# Design review: a nanobody against a Micromonosporaceae SRPBCC domain-containing protein

Target, an SRPBCC domain-containing protein from Micromonosporaceae: MREISAVVQIAAPPARVWQTLTDFASFPAWNPFIRRAEGPLVVGGRLRITLRLGRVPVPLRPRVTAVVEPRQLRWLARLAVPGLFDVDRRFALEPAGPDGCRFHQAETAHGLLAPVLMPLLRRPIRRGYLQLNTALRNRVEQTG

Starting nanobody, numbered sequentially along the chain: EVQLVESGGGLVQAGGSLRLSCVASGIDISLGLMAWYRQPPGNERDWVATIFDESTAYADSVKGRFTVSRDNAKNTLYLQMNSLEPEDTATYYCWDFFNGIWGQGTLVTVSS

Backbone model:
């Protein structure tokens, strides 16, 4: 099992960060890692997401597993069949005082291919997390 | 039923070390956002440290001295406290962000 995570401090409360994070229509304008996201943001909902890993677009169809506004978003992406390569992606928006938020991203990979694919994918995925963190913070804080 | 039980508090001299434990039941802490808070006598609870997956964050007053960690097999959250100062005297609480559950706390007293 392989894990990747990152955290950033944002000078805005969780509700404002949530609004930007879940405004899927805006992603092409600011989100360098999740270039497109569509679909119902409800537990059980199936999303259509395009990641950018380096220069490569990677389409995914994750299923939403948790949505607790403005605190938690979680989804499960599966390559081909269950148990081959499954990625549990988690976002958490922790309050950091009345005007701040610690924005967490994490994922855990499982399945037969995880020991092989995660070493190859870890660096571009973590770079994407850091790019998303910076872009989200900049967009949310631009009015502050 | 979700429960968090802290232990490991006590009296320690300044400059000493102490490790706190928080044993969880009814939840899987490996999937949670877990934190330590502390309440000095007569004051409000202050944030100390947070752990989510492999990422950690610390209050400025404890950076470099305190380390939060967990043992997923034991479903236990830890706070390693080094270079303790009298200002660290407080009741320490563990907290589960997603469920909104607090432990009952463990008292740490740092004597000069």
């Amino acid at each position: 099992m392989r894990e990747i995570s990152a955290v950033v401090q944002i000078a805005a409360p969780p509700a404002r960060v949530w609004q930007t994070l879940t405004d899927f229509a805006s992603f092409p304008a600011w989100n360098p890692f999740i270039r497109r996201a569509e679909g119902p943001l409800v537990v059980g909902g199936r999303l259509r997401i395009t990641l950018r890993l380096g220069r490569v677009p990677v389409p995914l169809r994750p299923r939403v597993t948790a949505v607790v506004e403005p605190r938690q978003l979680r989804w499960l992406a599966r390559l081909a069949v269950p148990g081959l390569f499954d990625v549990d992606r988690r976002f958490a928006l922790e309050p950091a005082g009345p005007d701040g938020c610690r924005f967490h991203q994490a994922e855990t990979a499982h399945g037969l291919l995880a020991p092989v694919l995660m070493p190859l994918l870890r660096r571009p995925i973590r770079r994407g997390y850091l790019q998303l963190n910076t872009a989200l913070r900049n967009r949310v804080e631009q009015t502050g | 039923e979700v429960q968090l039980v802290e232990s490991g508090g006590g009296l320690v001299q300044a400059g000493g070390s102490l490790r706190l434990s928080c044993v969880a039941s009814g939840i899987d802490i490996s999937l949670g956002l877990m934190a330590w808070y502390r309440q000095p006598p007569g004051n409000e609870r202050d944030w100390v440290a947070t752990i989510f997956d492999e990422s950690t964050a610390y209050a400025d007053s404890v950076k470099g001295r305190f380390t939060v960690s967990r043992d997923n097999a034991k479903n236990t959250l830890y706070l390693q406290m080094n270079s303790l100062e009298p200002e660290d005297t407080a009741t320490y609480y563990c907290w589960d962000f997603f469920n909104g559950i607090w432990g009952q706390g463990t008292l740490v007293t740092v004597s000069s």

All structures and binding outcomes described here were computed rather than measured.

## Round 1: F97→V

F97→V likely disfavored complex formation by a wide margin. In the starting binder, this CDR3 phenylalanine lay against target R71, L93, E94 and P95 and made a backbone hydrogen bond to R71. With valine, no reliable binding mode emerged, perhaps because a short, branched side chain could not cover the same surface. The starting design remained the running best.

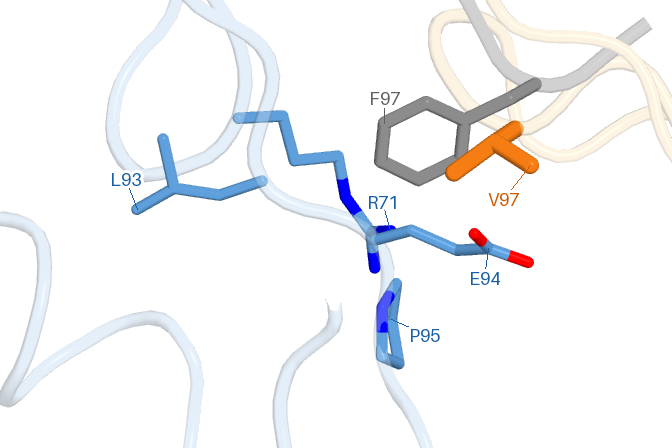
F97→V beside target R71, L93, E94 and P95, with the old side chain gray, the new one orange and target residues blue. In every panel, a dashed line is a polar contact in that particular model; the text goes by what most predictions agree on, which may be fewer bonds.

## Round 2: S55→Q

Predicted binding after S55→Q was far weaker. Binder S55, in CDR2, had hydrogen-bonded to a target strand at S5 and the backbone of A6, whereas the variant could not be placed with confidence. Glutamine is also polar, but it may be too long for such close bonding. Serine was kept.

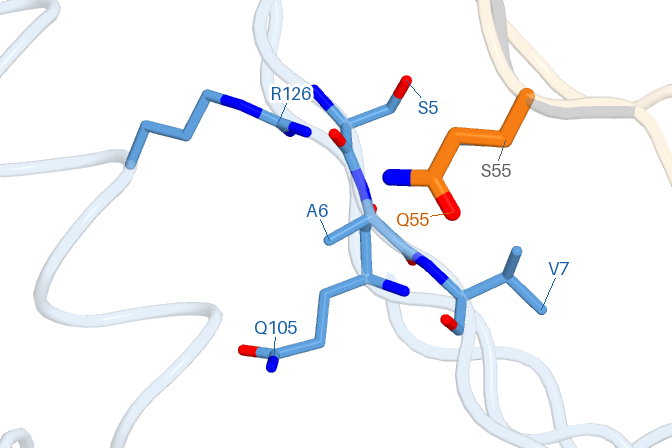
S55→Q laid onto the earlier design's pose, near target S5, A6 and V7.

## Round 3: G100→D

Modelled binding strength for the G100→D variant was higher than for the running best. The CDR3 glycine had no steady contact, and aspartate only grazed target R71. Elsewhere, binder D53 stopped packing against target E3. Attraction to the arginine or a less flexible loop may have helped, but the contacts did not settle the cause. D100 was carried forward.

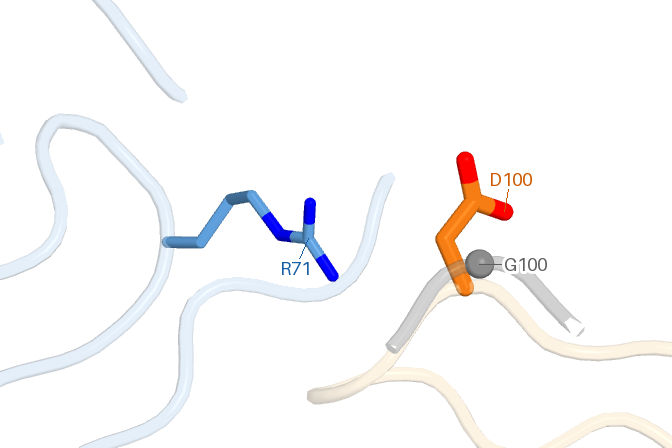
G100→D beside target R71.

## Round 4: D53→G + F97→P + D100→A

The computed effect of D53→G + F97→P + D100→A on binding was strongly unfavorable, and no dependable complex emerged. Binder D53, in CDR2, had formed a salt bridge with target R90 and touched A106, while lying near the like-charged E3. The mutations removed that side chain, the binder's F97 ring and its acid near target R71. Proline may also have distorted CDR3, but the effects could not be separated, and all three were dropped.

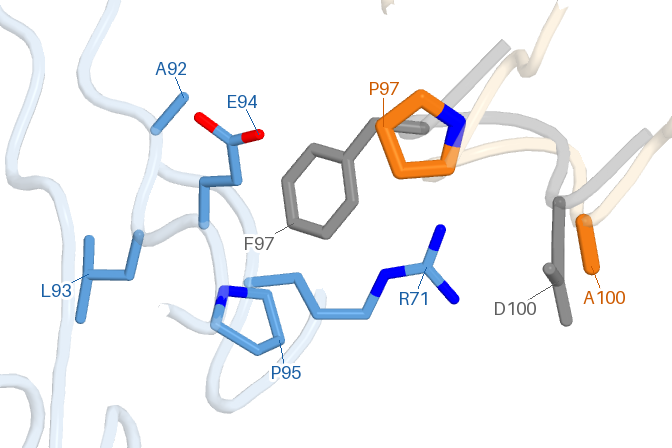
F97→P and D100→A laid onto the earlier pose, near target R71, A92, L93, E94 and P95.

## Round 5: D53→W + T56→V + F98→E

Introducing D53→W + T56→V + F98→E greatly decreased the binder's predicted affinity. W53 traded the salt bridge for packing against target E3, R90, A106, E107 and T108, and V56 lost a faint contact with target V7. In CDR3, E98 still met target Q72 but lacked phenylalanine's contact with A92 and backbone hydrogen bond to R71. Binder L31 gained a backbone hydrogen bond to target R90, while binder S55 lost one to target S5. The losses may have outweighed the new packing, and the set was discarded.

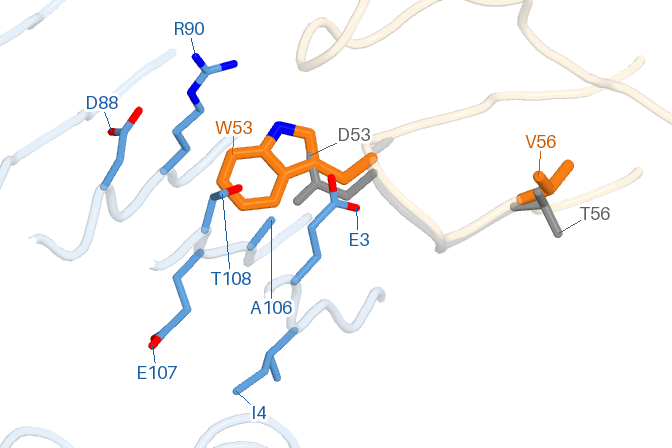
D53→W and T56→V with target E3, R90, A106, E107 and T108.

## Round 6: F52→Y + D53→W + F98→T

F52→Y + D53→W + F98→T likely made complex formation much less favorable. In CDR2, Y52 kept the contacts with target A92, H104 and A106 and added R90, while W53 again spread over target E3, R90, A106 and T108. Binder L31 gained a backbone hydrogen bond to target R90, and binder F97 reached target Q72. T98, however, only brushed target R71 and Q72. Losing the F98 ring was a plausible cause, though this round and the previous one also shared W53. Nothing was kept.

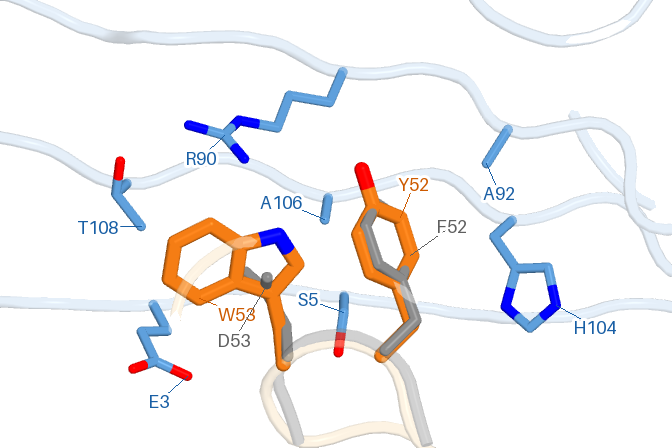
D53→W and F52→Y with target E3, R90, A92, H104, A106 and T108.

## Round 7: D28→N + L31→N + A57→V

Binding after D28→N + L31→N + A57→V was predicted to be stronger. In CDR1, position 28 had no steady contact before or after, while N31 replaced leucine's glancing contacts with target R74 and R90 with a backbone hydrogen bond to R90. In CDR2, alanine had scarcely reached target R102, and the larger valine packed against target V7, a suitably hydrophobic partner. This round alone could not assign credit. All three mutations joined D100 in the running best.

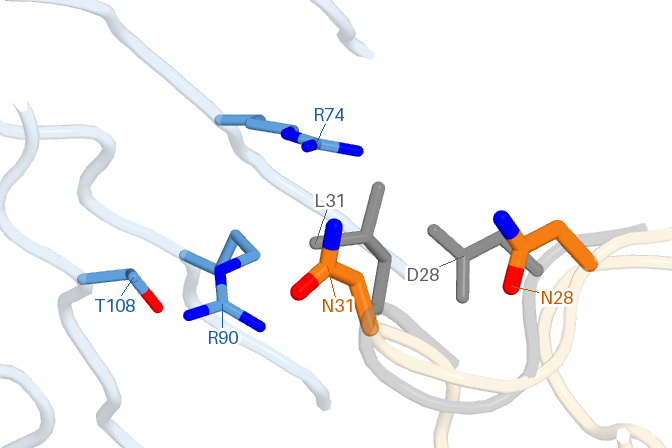
L31→N and D28→N with target R74, R90 and T108.

## Round 8: F98→D

The F98→D variant's computed binding strength fell far below that of the running best. Binder F98 had rested on target Q72 and A92, and aspartate left no credible binding mode. A small, charged group probably could not replace the ring's broad nonpolar contact, consistent with the glutamate and threonine variants. F98 stayed.

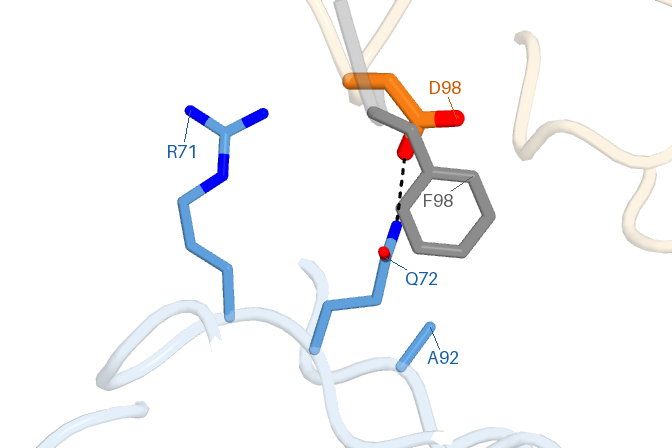
F98→D beside target R71, Q72 and A92.

## Round 9: L33→R + F52→E + D53→Q

L33→R + F52→E + D53→Q had a very unfavorable predicted effect on binding, leaving the binder's placement uncertain. Binder L33, in CDR1, had packed against target E94 and H104, and binder F52 against target A92, H104 and A106. Burying charges there was probably costly, although Q53 also removed the salt bridge to target R90. The running best was unchanged.

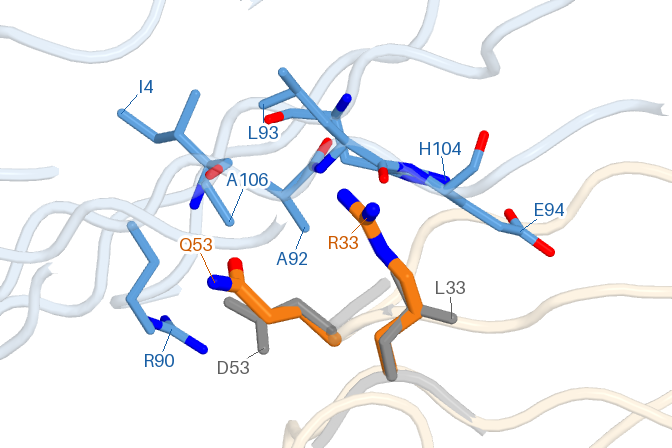
D53→Q and L33→R laid onto the earlier pose, near target R90, E94, H104 and A106.

## Round 10: N31→L

Introducing N31→L left the binder's expected affinity about the same. Restoring leucine exchanged the backbone hydrogen bond to target R90 for marginal contacts with R74 and R90. That bond therefore seemed to add little, pointing to N28, V57 or both as the source of the gain in round 7. N31 was retained.

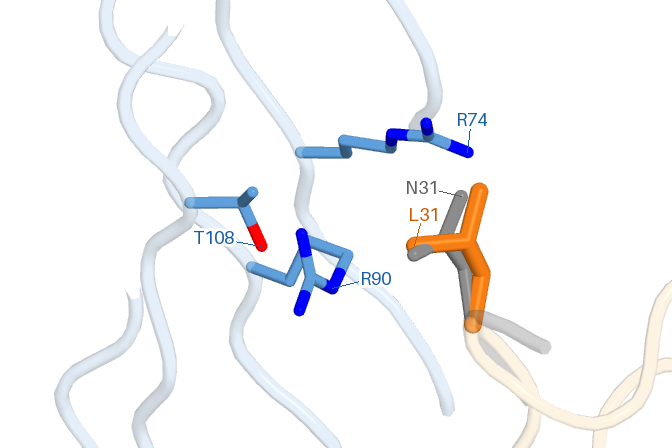
N31→L beside target R74, R90 and T108.

## Round 11: L33→Y + S55→R + D100→H

L33→Y + S55→R + D100→H likely hindered complex formation severely, and no trustworthy pose was found. Tyrosine added bulk where leucine had fitted against target E94 and H104, arginine replaced the serine bonded to target S5, and histidine removed the negative charge near target R71. Crowding was a reasonable guess, but no single mutation could be blamed. None was kept.

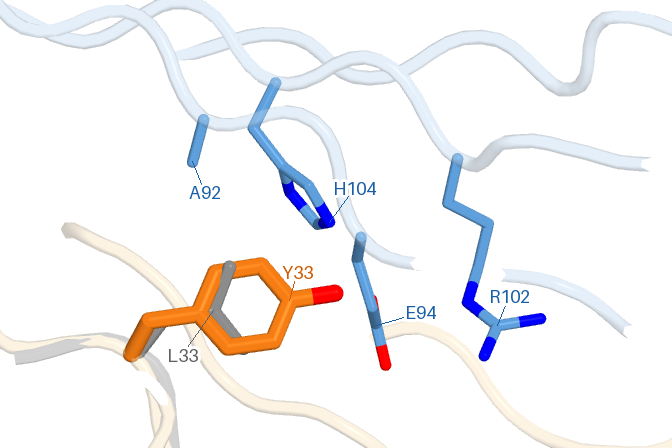
L33→Y laid onto the earlier pose, near target A92, E94, R102 and H104.

## Round 12: E54→F + S55→D + F98→W

Modelled binding after E54→F + S55→D + F98→W was much weaker. In CDR2, F54 gave up a salt bridge with target R122 to lie against E3, and D55 touched target S5 without serine's hydrogen bonds. W98 preserved the packing on target Q72 and A92 and added a backbone hydrogen bond to R71. Binder N31 lost its bond to target R90, and binder D53 no longer sat close to target E3 or A106. The lost polar contacts of CDR2 seemed the likeliest cause, and the set was dropped.

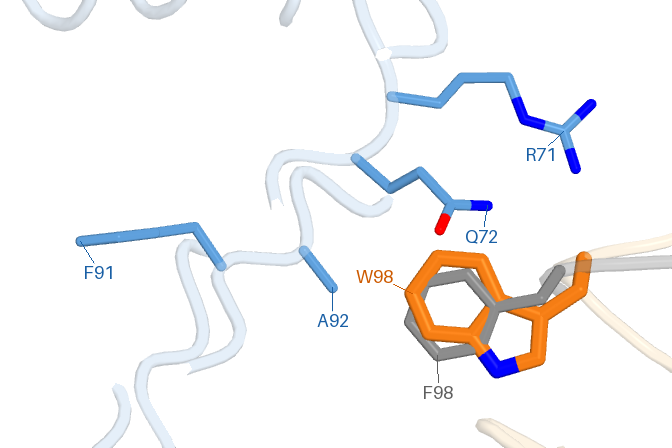
F98→W beside target R71, Q72, F91 and A92.

## Round 13: L33→S + F52→D + D53→N

Predicted binding strength for L33→S + F52→D + D53→N was far lower than for the running best, with no well-defined complex. As in round 9, the binder lost both hydrophobic side chains around target H104 and the charge paired with target R90. These smaller replacements failed too, suggesting that lost packing mattered and that bulk alone was not the problem. They were not carried forward.

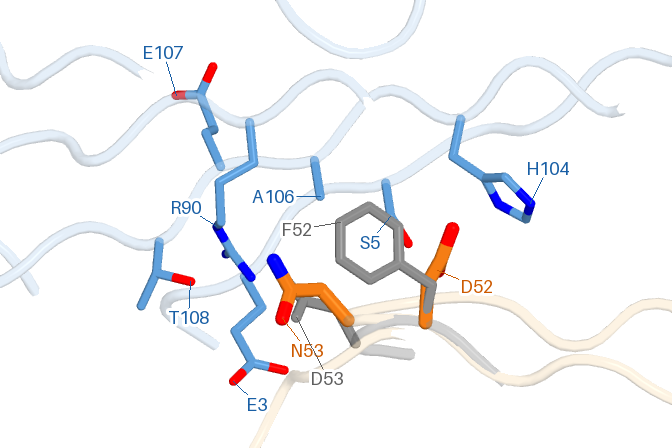
F52→D and D53→N laid onto the earlier pose, near target E3, R90, H104 and A106.

## Round 14: F52→L + D53→R + F97→L

The modelled effect of F52→L + D53→R + F97→L on binding was heavily unfavorable, and the pose was unresolved. Leucine kept binder positions 52 and 97 hydrophobic but lacked the flat rings that had covered target H104 and A106, and R71 and A92 through P95, respectively. Binder R53 may also have been repelled by target R90. The causes could not be disentangled, and the running best stood.

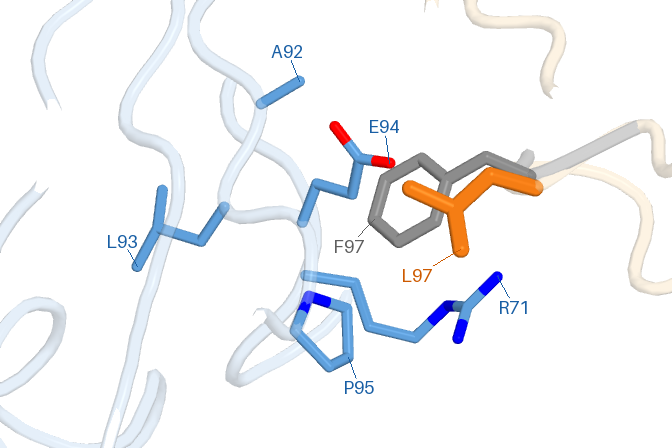
F97→L laid onto the earlier pose, near target R71, A92, L93, E94 and P95.

## Round 15: D53→V + S55→P + F98→Y

Introducing D53→V + S55→P + F98→Y sharply decreased computed affinity and gave no convincing complex. Valine could not form the salt bridge to target R90, and tyrosine added a hydroxyl to the ring that had met target Q72 and A92. Proline, lacking both serine's hydroxyl and a backbone NH, may have disrupted bonding to target S5, though it was not tested alone. All three were discarded.

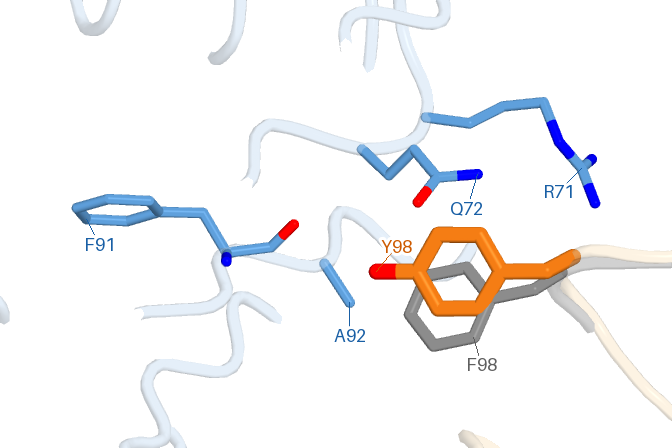
F98→Y laid onto the earlier pose, near target R71, Q72, F91 and A92.

## Round 16: D53→Y

D53→Y likely favored complex formation. Tyrosine gave up the salt bridge with target R90, but removed a negative charge near target E3 and packed against E3, A106 and T108. Binder F52 and E54 gained backbone hydrogen bonding with target S5. In exchange, binder L33, F52 and V57 lost their packing on target E94, A92 and V7, respectively.

Less repulsion, broader packing at position 53 and closer pairing with the target strand plausibly outweighed these losses. The result also suggested that losing the salt bridge did not by itself explain the earlier setbacks involving D53. Y53 was kept.

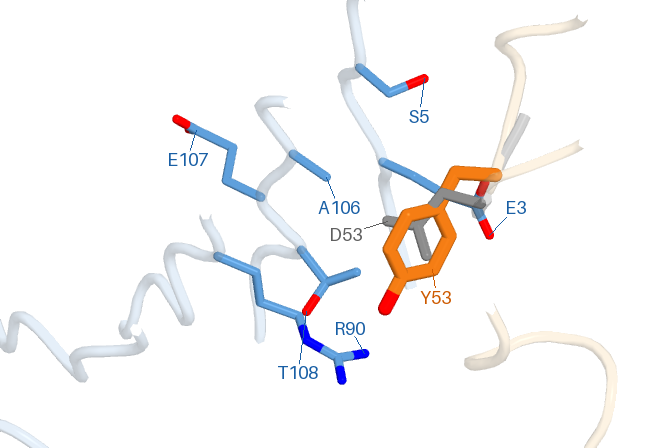
D53→Y with target E3, S5, R90, A106 and T108.

## The final design and what the target wants

The best design overall carried D28→N + L31→N + D53→Y + A57→V + G100→D. It was predicted to bind far better than the starting nanobody, with a confidently modelled interface.

Final sequence: EVQLVESGGGLVQAGGSLRLSCVASGINISNGLMAWYRQPPGNERDWVATIFYESTVYADSVKGRFTVSRDNAKNTLYLQMNSLEPEDTATYYCWDFFNDIWGQGTLVTVSS

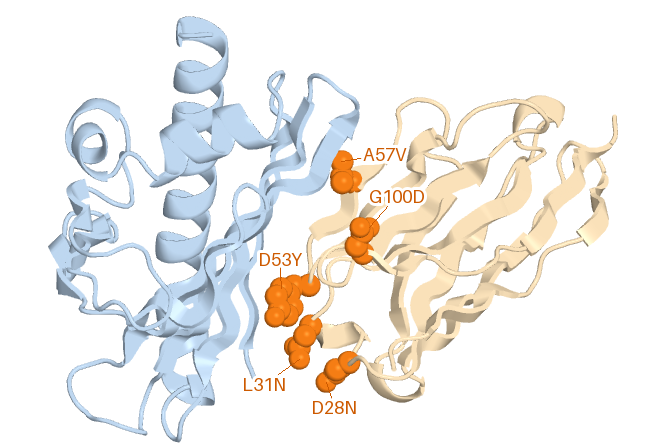
The final complex, with the target pale blue, the binder pale orange and side chains that differ from the start as orange spheres.

The predictions favored aromatic side chains laid across the target's strands. The clearest cases were binder F97, against target R71 and A92 through P95, and binder F98, against target Q72, R90 and A92. At binder position 53, tyrosine suited the patch of target E3, A106 and T108 better than aspartate. Hydrophobic binder L33 and F52 around target H104 also appeared important, although they were changed only in combinations.

The predictions also favored close hydrogen bonding between CDR2 and target S5, with a small serine at binder position 55. Binder E54 contributed to that bonding and paired its acid with target R122 and R126. Binder T50, hydrogen-bonded to target E94, and framework W47, against target R102, were never varied. At the binder's periphery, aspartate was preferred to glycine at 100, position 31 accepted asparagine or leucine, and N28 and V57 were never tested separately.

On these predictions, the changes to avoid are shrinking the binder's rings at 97 and 98, lengthening S55, and probably putting charged or small polar residues at 33 and 52.